# A nanobody against an Acetobacteroides amino-acid N-acetyltransferase

The binder covered a surface of this amino-acid N-acetyltransferase where strands meet a helix, beside an acidic loop. Nothing here was measured: the structures and all effects on binding are a computer model's presumably sensible guesses.

Target: MNISIDPVRPESIEEVKSLLAANNLPTADISDDAVLLFEARQSNEQVGTIGLEKYDGAGLIRSLAVKDGLKGLGIGEKLVNHLLDYCASEQVTELYLLTTTTEKYFEKFGFQQISRDMVSEEIRQTREFKDICPCSAVVMHKPL

Starting nanobody: EVQLVESGGGLVQAGGSLRLSCVASGITSISLNMAWYRQPPGNERDWVATIIGRSGYYADSVKGRFTVSRDNAKNTLYLQMNSLEPEDTATYYCWDYKNSIWGQGTLVTVSS

Numbering runs sequentially along each chain, without an antibody scheme. The target's Pro7, Leu36, Phe38 and Tyr86 formed a hydrophobic patch under the nanobody's CDR2, edged by His82, Ser89 and Glu90. CDR1 and CDR3 reached the loop from Ile30 to Asp33. The starting nanobody was the first running best.

## I52V, Y57W and Y97S

With I52V, Y57W and Y97S, predicted affinity was lower. In CDR2, Val52 lost the target's Phe38, while Trp57 traded a hydrogen bond with His82 for packing against Asp6 and Tyr86. In CDR3, Ser97 kept none of tyrosine's contacts with Ile13, Ile30 and Ser31.

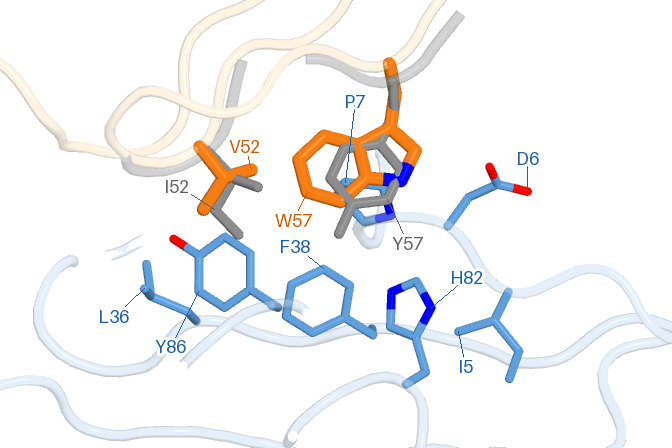
Y57W and I52V near the target's Pro7, Phe38 and Tyr86, with old side chains gray, new ones orange and target residues blue. Each close-up shows one of several predicted models, with close polar atoms joined by dashes; the description keeps to bonds found in a majority of the models.

## S31P, R54Y and Y57T

S31P, R54Y and Y57T came out far behind in the prediction. The model could not place this mutant reliably. Threonine may be too small to cover the target's Pro7 and Phe38 as Tyr57 had.

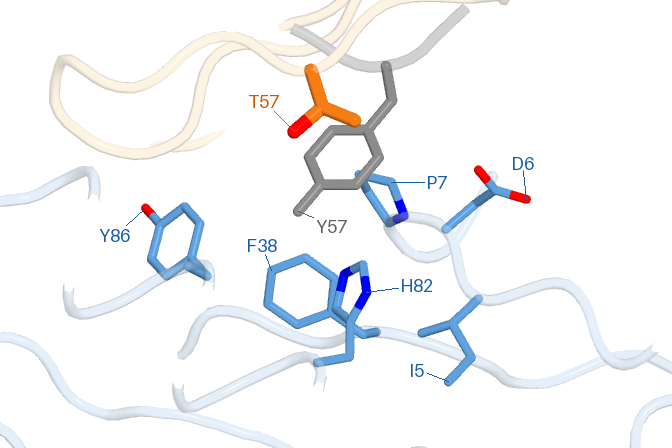
Y57T beside the target's Pro7, Phe38 and His82.

## R54H, S55T and Y57W

Together, R54H, S55T and Y57W were expected to hurt. All three positions kept their hydrogen bonds to the target's helix. The losses lay elsewhere, possibly through a shift in pose: the binder's Leu32 released Asp33, and its Tyr97 left Ile13 and Ile30.

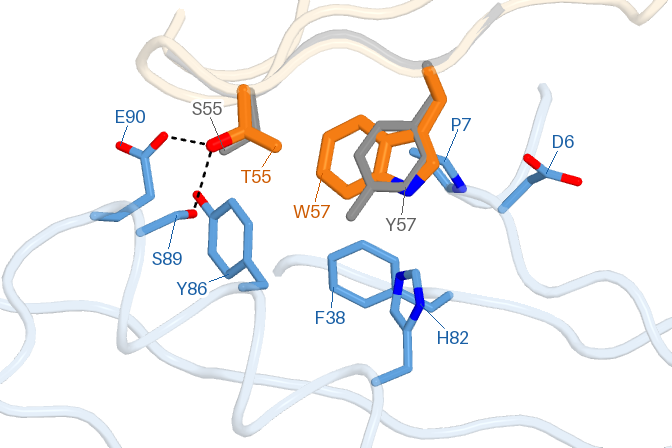
Y57W and S55T with the target's Phe38, Tyr86, Ser89 and Glu90.

## S31N, Y57H and W95L

Predicted affinity was far lower for S31N, Y57H and W95L. No dependable pose emerged. Two large binder rings had shrunk, including CDR3's Trp95, which had rested on the target's Pro10 and Ile13.

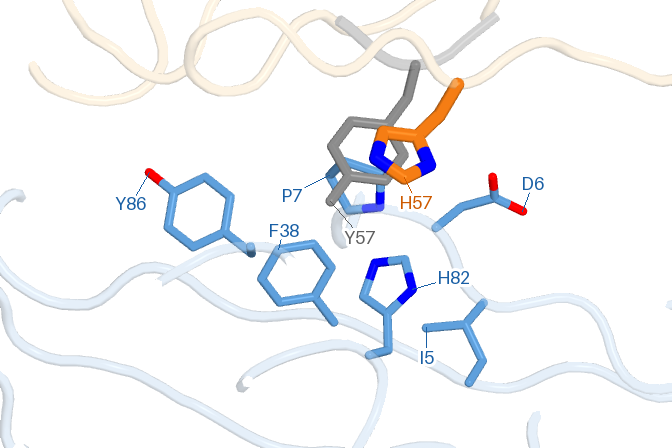
Y57H near the target's Pro7, Phe38 and His82.

## L32K, Y57M and Y97L

The mutant with L32K, Y57M and Y97L fell far behind in the prediction. Its placement was uncertain. Methionine and leucine are hydrophobic, but lack the flat ring and hydroxyl of the tyrosines they replaced.

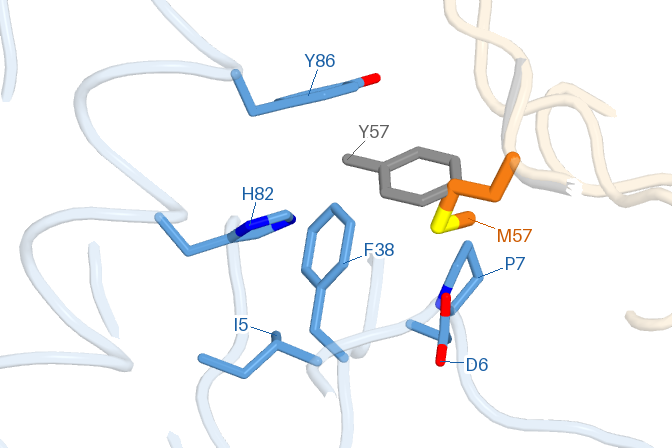
Y57M laid onto the earlier pose, by the target's Pro7 and Phe38.

## L32S, Y57H and Y97A

L32S, Y57H and Y97A were expected to hurt badly. The model found no convincing arrangement, perhaps because side chains facing the target's Leu36, Phe38 and Ile13 all became smaller.

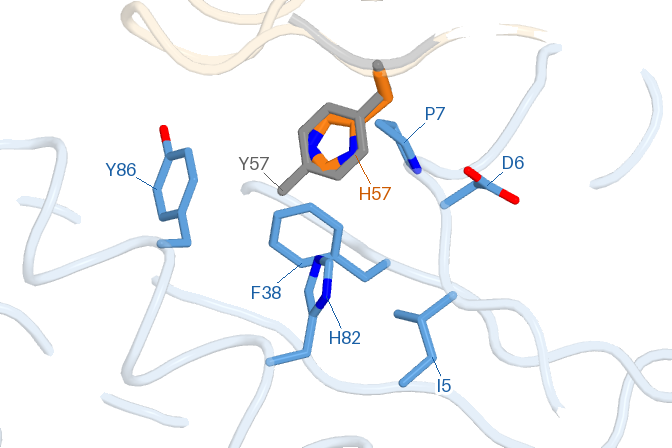
Y57H with the target's Pro7, Phe38 and Tyr86.

## N33I, R54H and Y57T

For N33I, R54H and Y57T, predicted affinity dropped steeply. The pose was again unresolved. The binder's Asn33 had only grazed the target and Arg54 had bonded through its backbone, making the loss of Tyr57 a plausible cause.

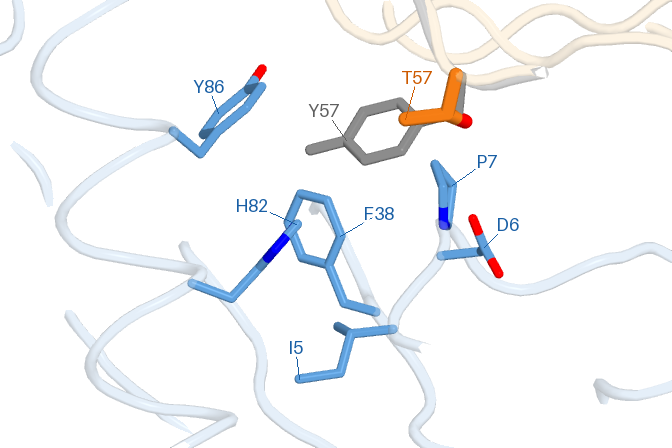
Y57T superimposed on the earlier pose, near the target's Pro7 and Phe38.

## L32R, I52V and Y97K

L32R, I52V and Y97K came out ahead in the prediction and became the running best. Lys97 swapped tyrosine's contacts for a hydrogen bond to the backbone of the target's Asp32. Yet Val52 lost Phe38 and its bond to Tyr86, and Arg32 left Asp33 and Leu36 to sit near the like-charged Lys54. Added positive charge may suit the acidic loop, but the contacts hardly explain the gain.

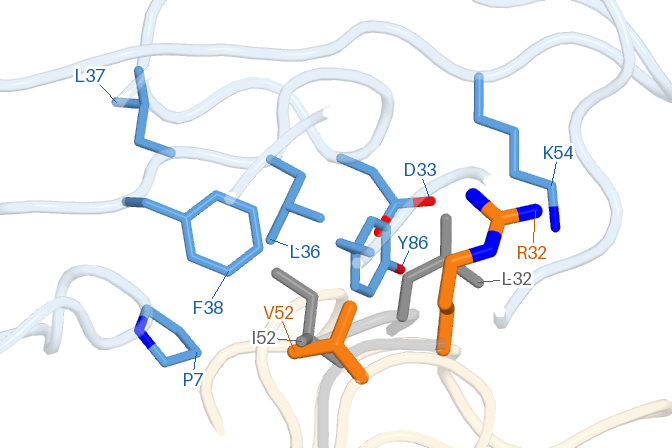
I52V and L32R among the target's Asp33, Leu36, Lys54 and Tyr86.

## Y57M and K98R

Adding Y57M and K98R made predicted affinity much lower. No trustworthy pose remained. Arginine preserved the positive charge beside the target's Asp33, so suspicion fell more on the missing ring at binder position 57.

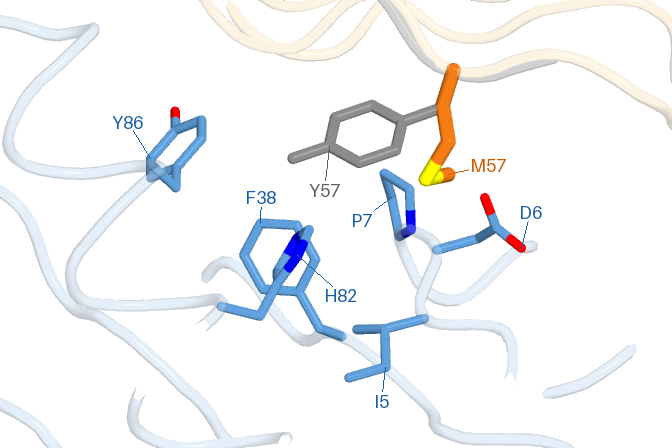
Y57M overlaid on the earlier pose, beside the target's Phe38 and His82.

## N33Q, G53V and K98S

N33Q, G53V and K98S were expected to help, and this mutant became the running best. The longer Gln33 hydrogen-bonded to the backbone of the target's Leu37. Val53 packed against Leu36 and Glu90, where glycine had made little contact, and Ser98 stayed against Asp33. The binder's Arg32 also gained bonds to Asp33 and Lys54. These additions apparently outweighed lost framework contacts with the target's Arg9 and Glu11.

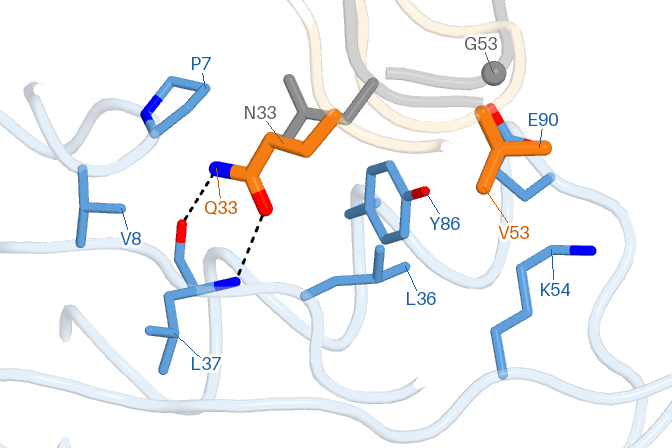
N33Q and G53V with the target's Leu36, Leu37 and Glu90.

## S31P and Y57F

Predicted affinity rose with S31P and Y57F, which were carried into the running best. Phe57 gave up the target's His82 but still covered Pro7, Phe38 and Tyr86, suggesting that the ring mattered more than the hydroxyl. Pro31, like serine, only brushed Asp33, though it may have stiffened CDR1. The binder's Lys97 gained a bond to the backbone of the target's Ser31.

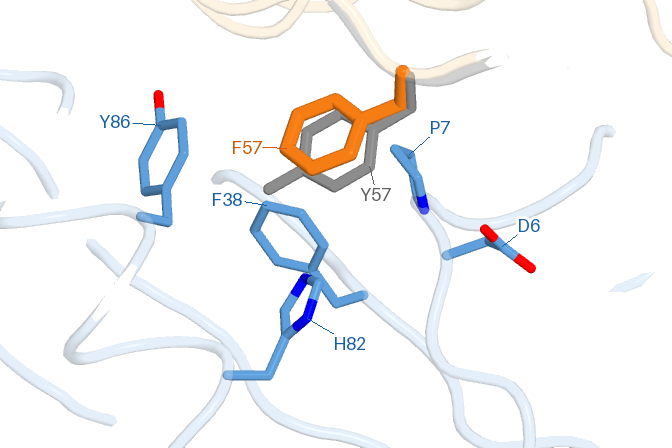
Y57F beside the target's Pro7, Phe38, His82 and Tyr86.

## R32N, V52I and R54L

R32N, V52I and R54L left predicted affinity about level, and the running best stood. Ile52 matched valine's contacts, which by now included the target's Phe38 again. Asn32 left Lys54 but bonded further to Asp33. Leu54 lost a salt bridge to Glu90 while keeping its backbone bond. Gains and losses may have cancelled.

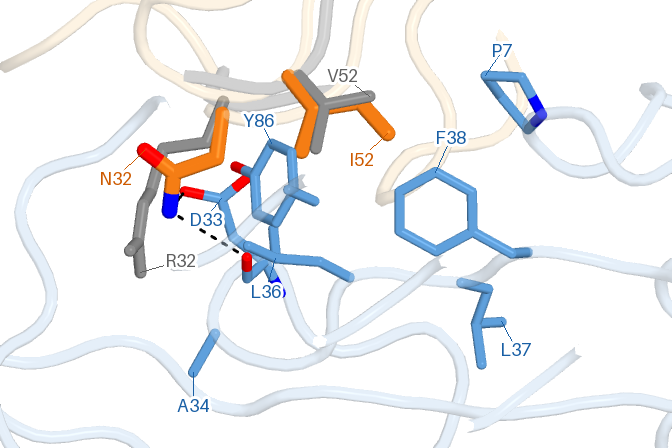
V52I and R32N near the target's Asp33, Leu36 and Phe38.

## S55F, W95R and S98R

The prediction put S55F, W95R and S98R far behind. Lacking a hydroxyl, Phe55 lost serine's side-chain hydrogen bonds to the target's Ser89 and Glu90. Arg95 kept Pro10 but lost Arg9, whose charge it shared, and Arg98 moved from Asp33 to Ser31.

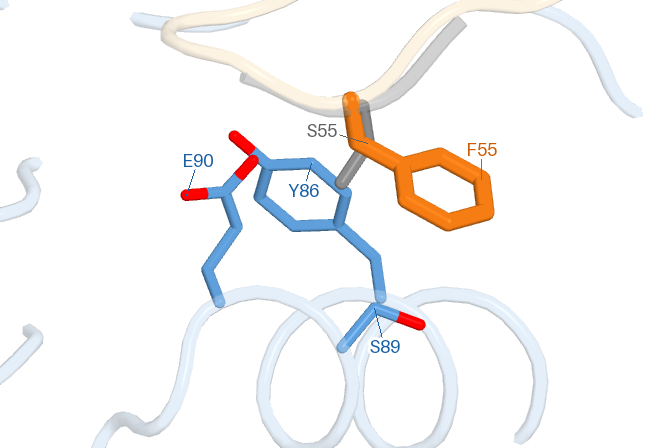
S55F against the target's Tyr86, Ser89 and Glu90.

## R54E, W95F and K97Y

R54E, W95F and K97Y were expected to hurt considerably. Tyr97 shifted toward the target's Arg9 and Pro10, abandoning lysine's hydrogen bonds to the backbone of Ile30, Ser31, Asp32 and Val35. Glu54 replaced the salt bridge with a negative charge near Glu90, and the smaller Phe95 lost Arg9.

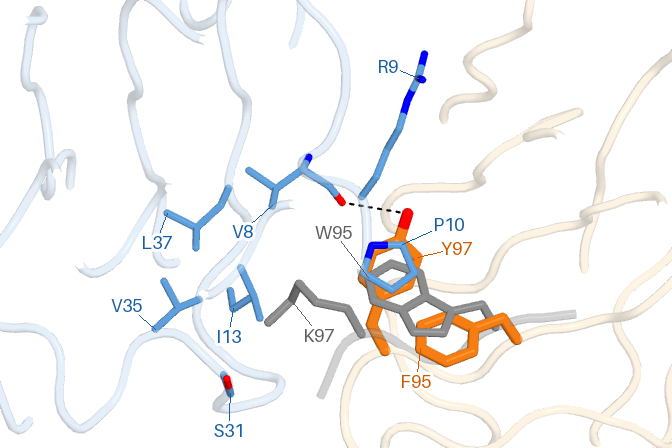
K97Y and W95F near the target's Val8, Arg9, Pro10 and Val35.

## R54S and S55T

With R54S and S55T, predicted affinity was essentially unchanged, so neither was kept. Thr55 reproduced serine's contacts. Ser54 still hydrogen-bonded to the target's Glu90, shedding both the salt bridge and the like-charge proximity to Lys54. The salt bridge thus looked dispensable.

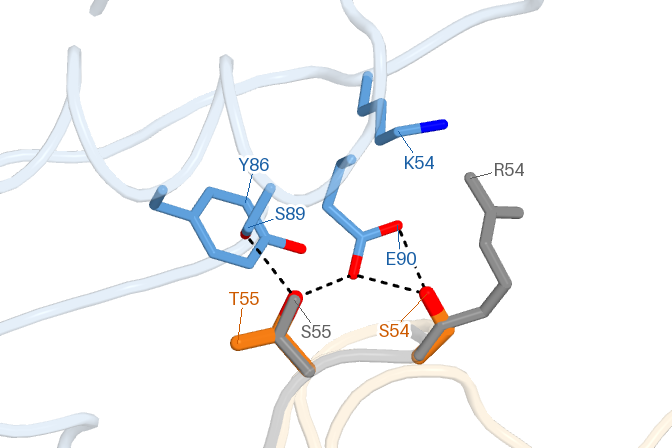
S55T and R54S with the target's Lys54, Ser89 and Glu90.

## V52G, F57I and S98D

V52G, F57I and S98D sent predicted affinity far lower. The model could not settle on a pose. Removing the binder's Val52 side chain and Phe57 ring probably uncovered the hydrophobic patch, and Asp98 may have repelled the target's Asp33.

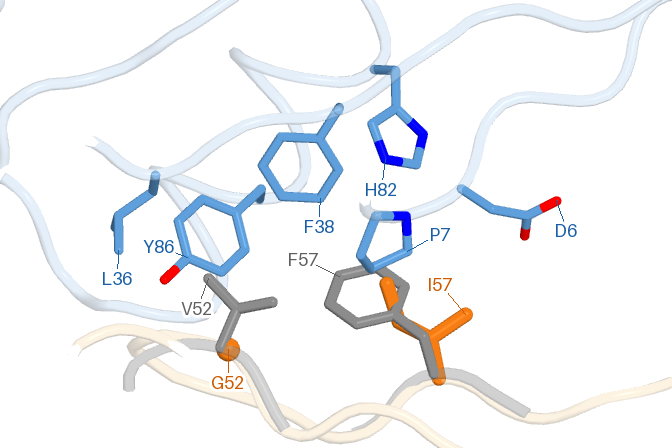
F57I and V52G placed on the earlier pose, by the target's Pro7, Leu36 and Phe38.

## V53W, K97R and S98A

V53W, K97R and S98A came out behind in the prediction. Bulky Trp53 exchanged the target's Leu36 for Lys54. Arg97 kept most of lysine's backbone bonds but lost Ser31, while Ala98 still touched Asp33. The binder's Asp96 also came close to Asp33, a possible source of repulsion.

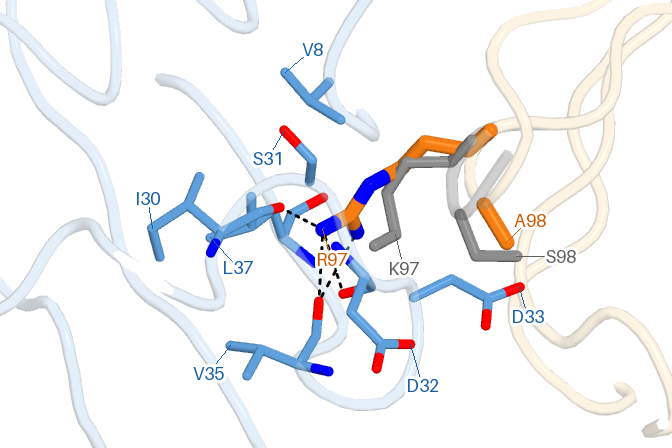
K97R and S98A beside the target's Ile30, Ser31, Asp33 and Val35.

## The final design

The overall best carried S31P, L32R, N33Q, I52V, G53V, Y57F, Y97K and K98S. Its predicted affinity was far higher than at the start, and its interface was modelled confidently.

Final nanobody: EVQLVESGGGLVQAGGSLRLSCVASGITSIPRQMAWYRQPPGNERDWVATIVVRSGFYADSVKGRFTVSRDNAKNTLYLQMNSLEPEDTATYYCWDKSNSIWGQGTLVTVSS

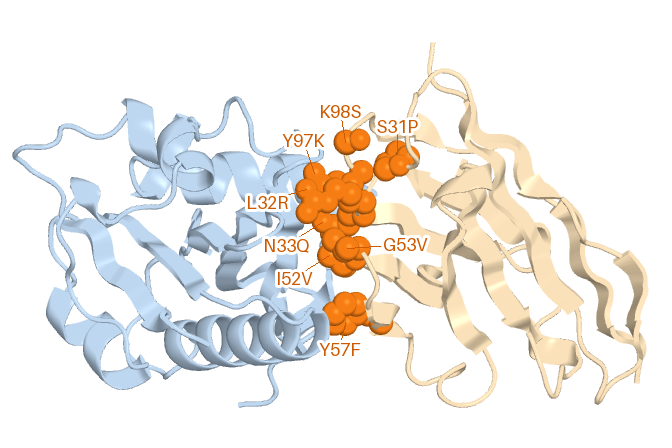
The final complex, with the target pale blue, the binder pale orange and the changed side chains as orange spheres.

## What this target wants

Replacements always came in groups, so individual preferences are inferences. Over the patch of Pro7, Leu36, Phe38 and Tyr86, the predictions favored phenylalanine or tyrosine at binder position 57, valine or isoleucine at 52, and valine at 53. Toward Ser89 and Glu90 they favored a small hydroxyl side chain at 55, while 54 tolerated arginine, leucine or serine.

Around the acidic loop and its adjoining strand, they favored hydrogen-bond donors that reach the target's backbone: lysine at 97, glutamine at 33, and arginine or asparagine at 32. The binder's Trp95, against Pro10, was present in every improved mutant.

The predictions argued against other side chains at 57, stripping 52, large rings at 53 or 55, and acidic residues facing the target's Asp33 or Glu90.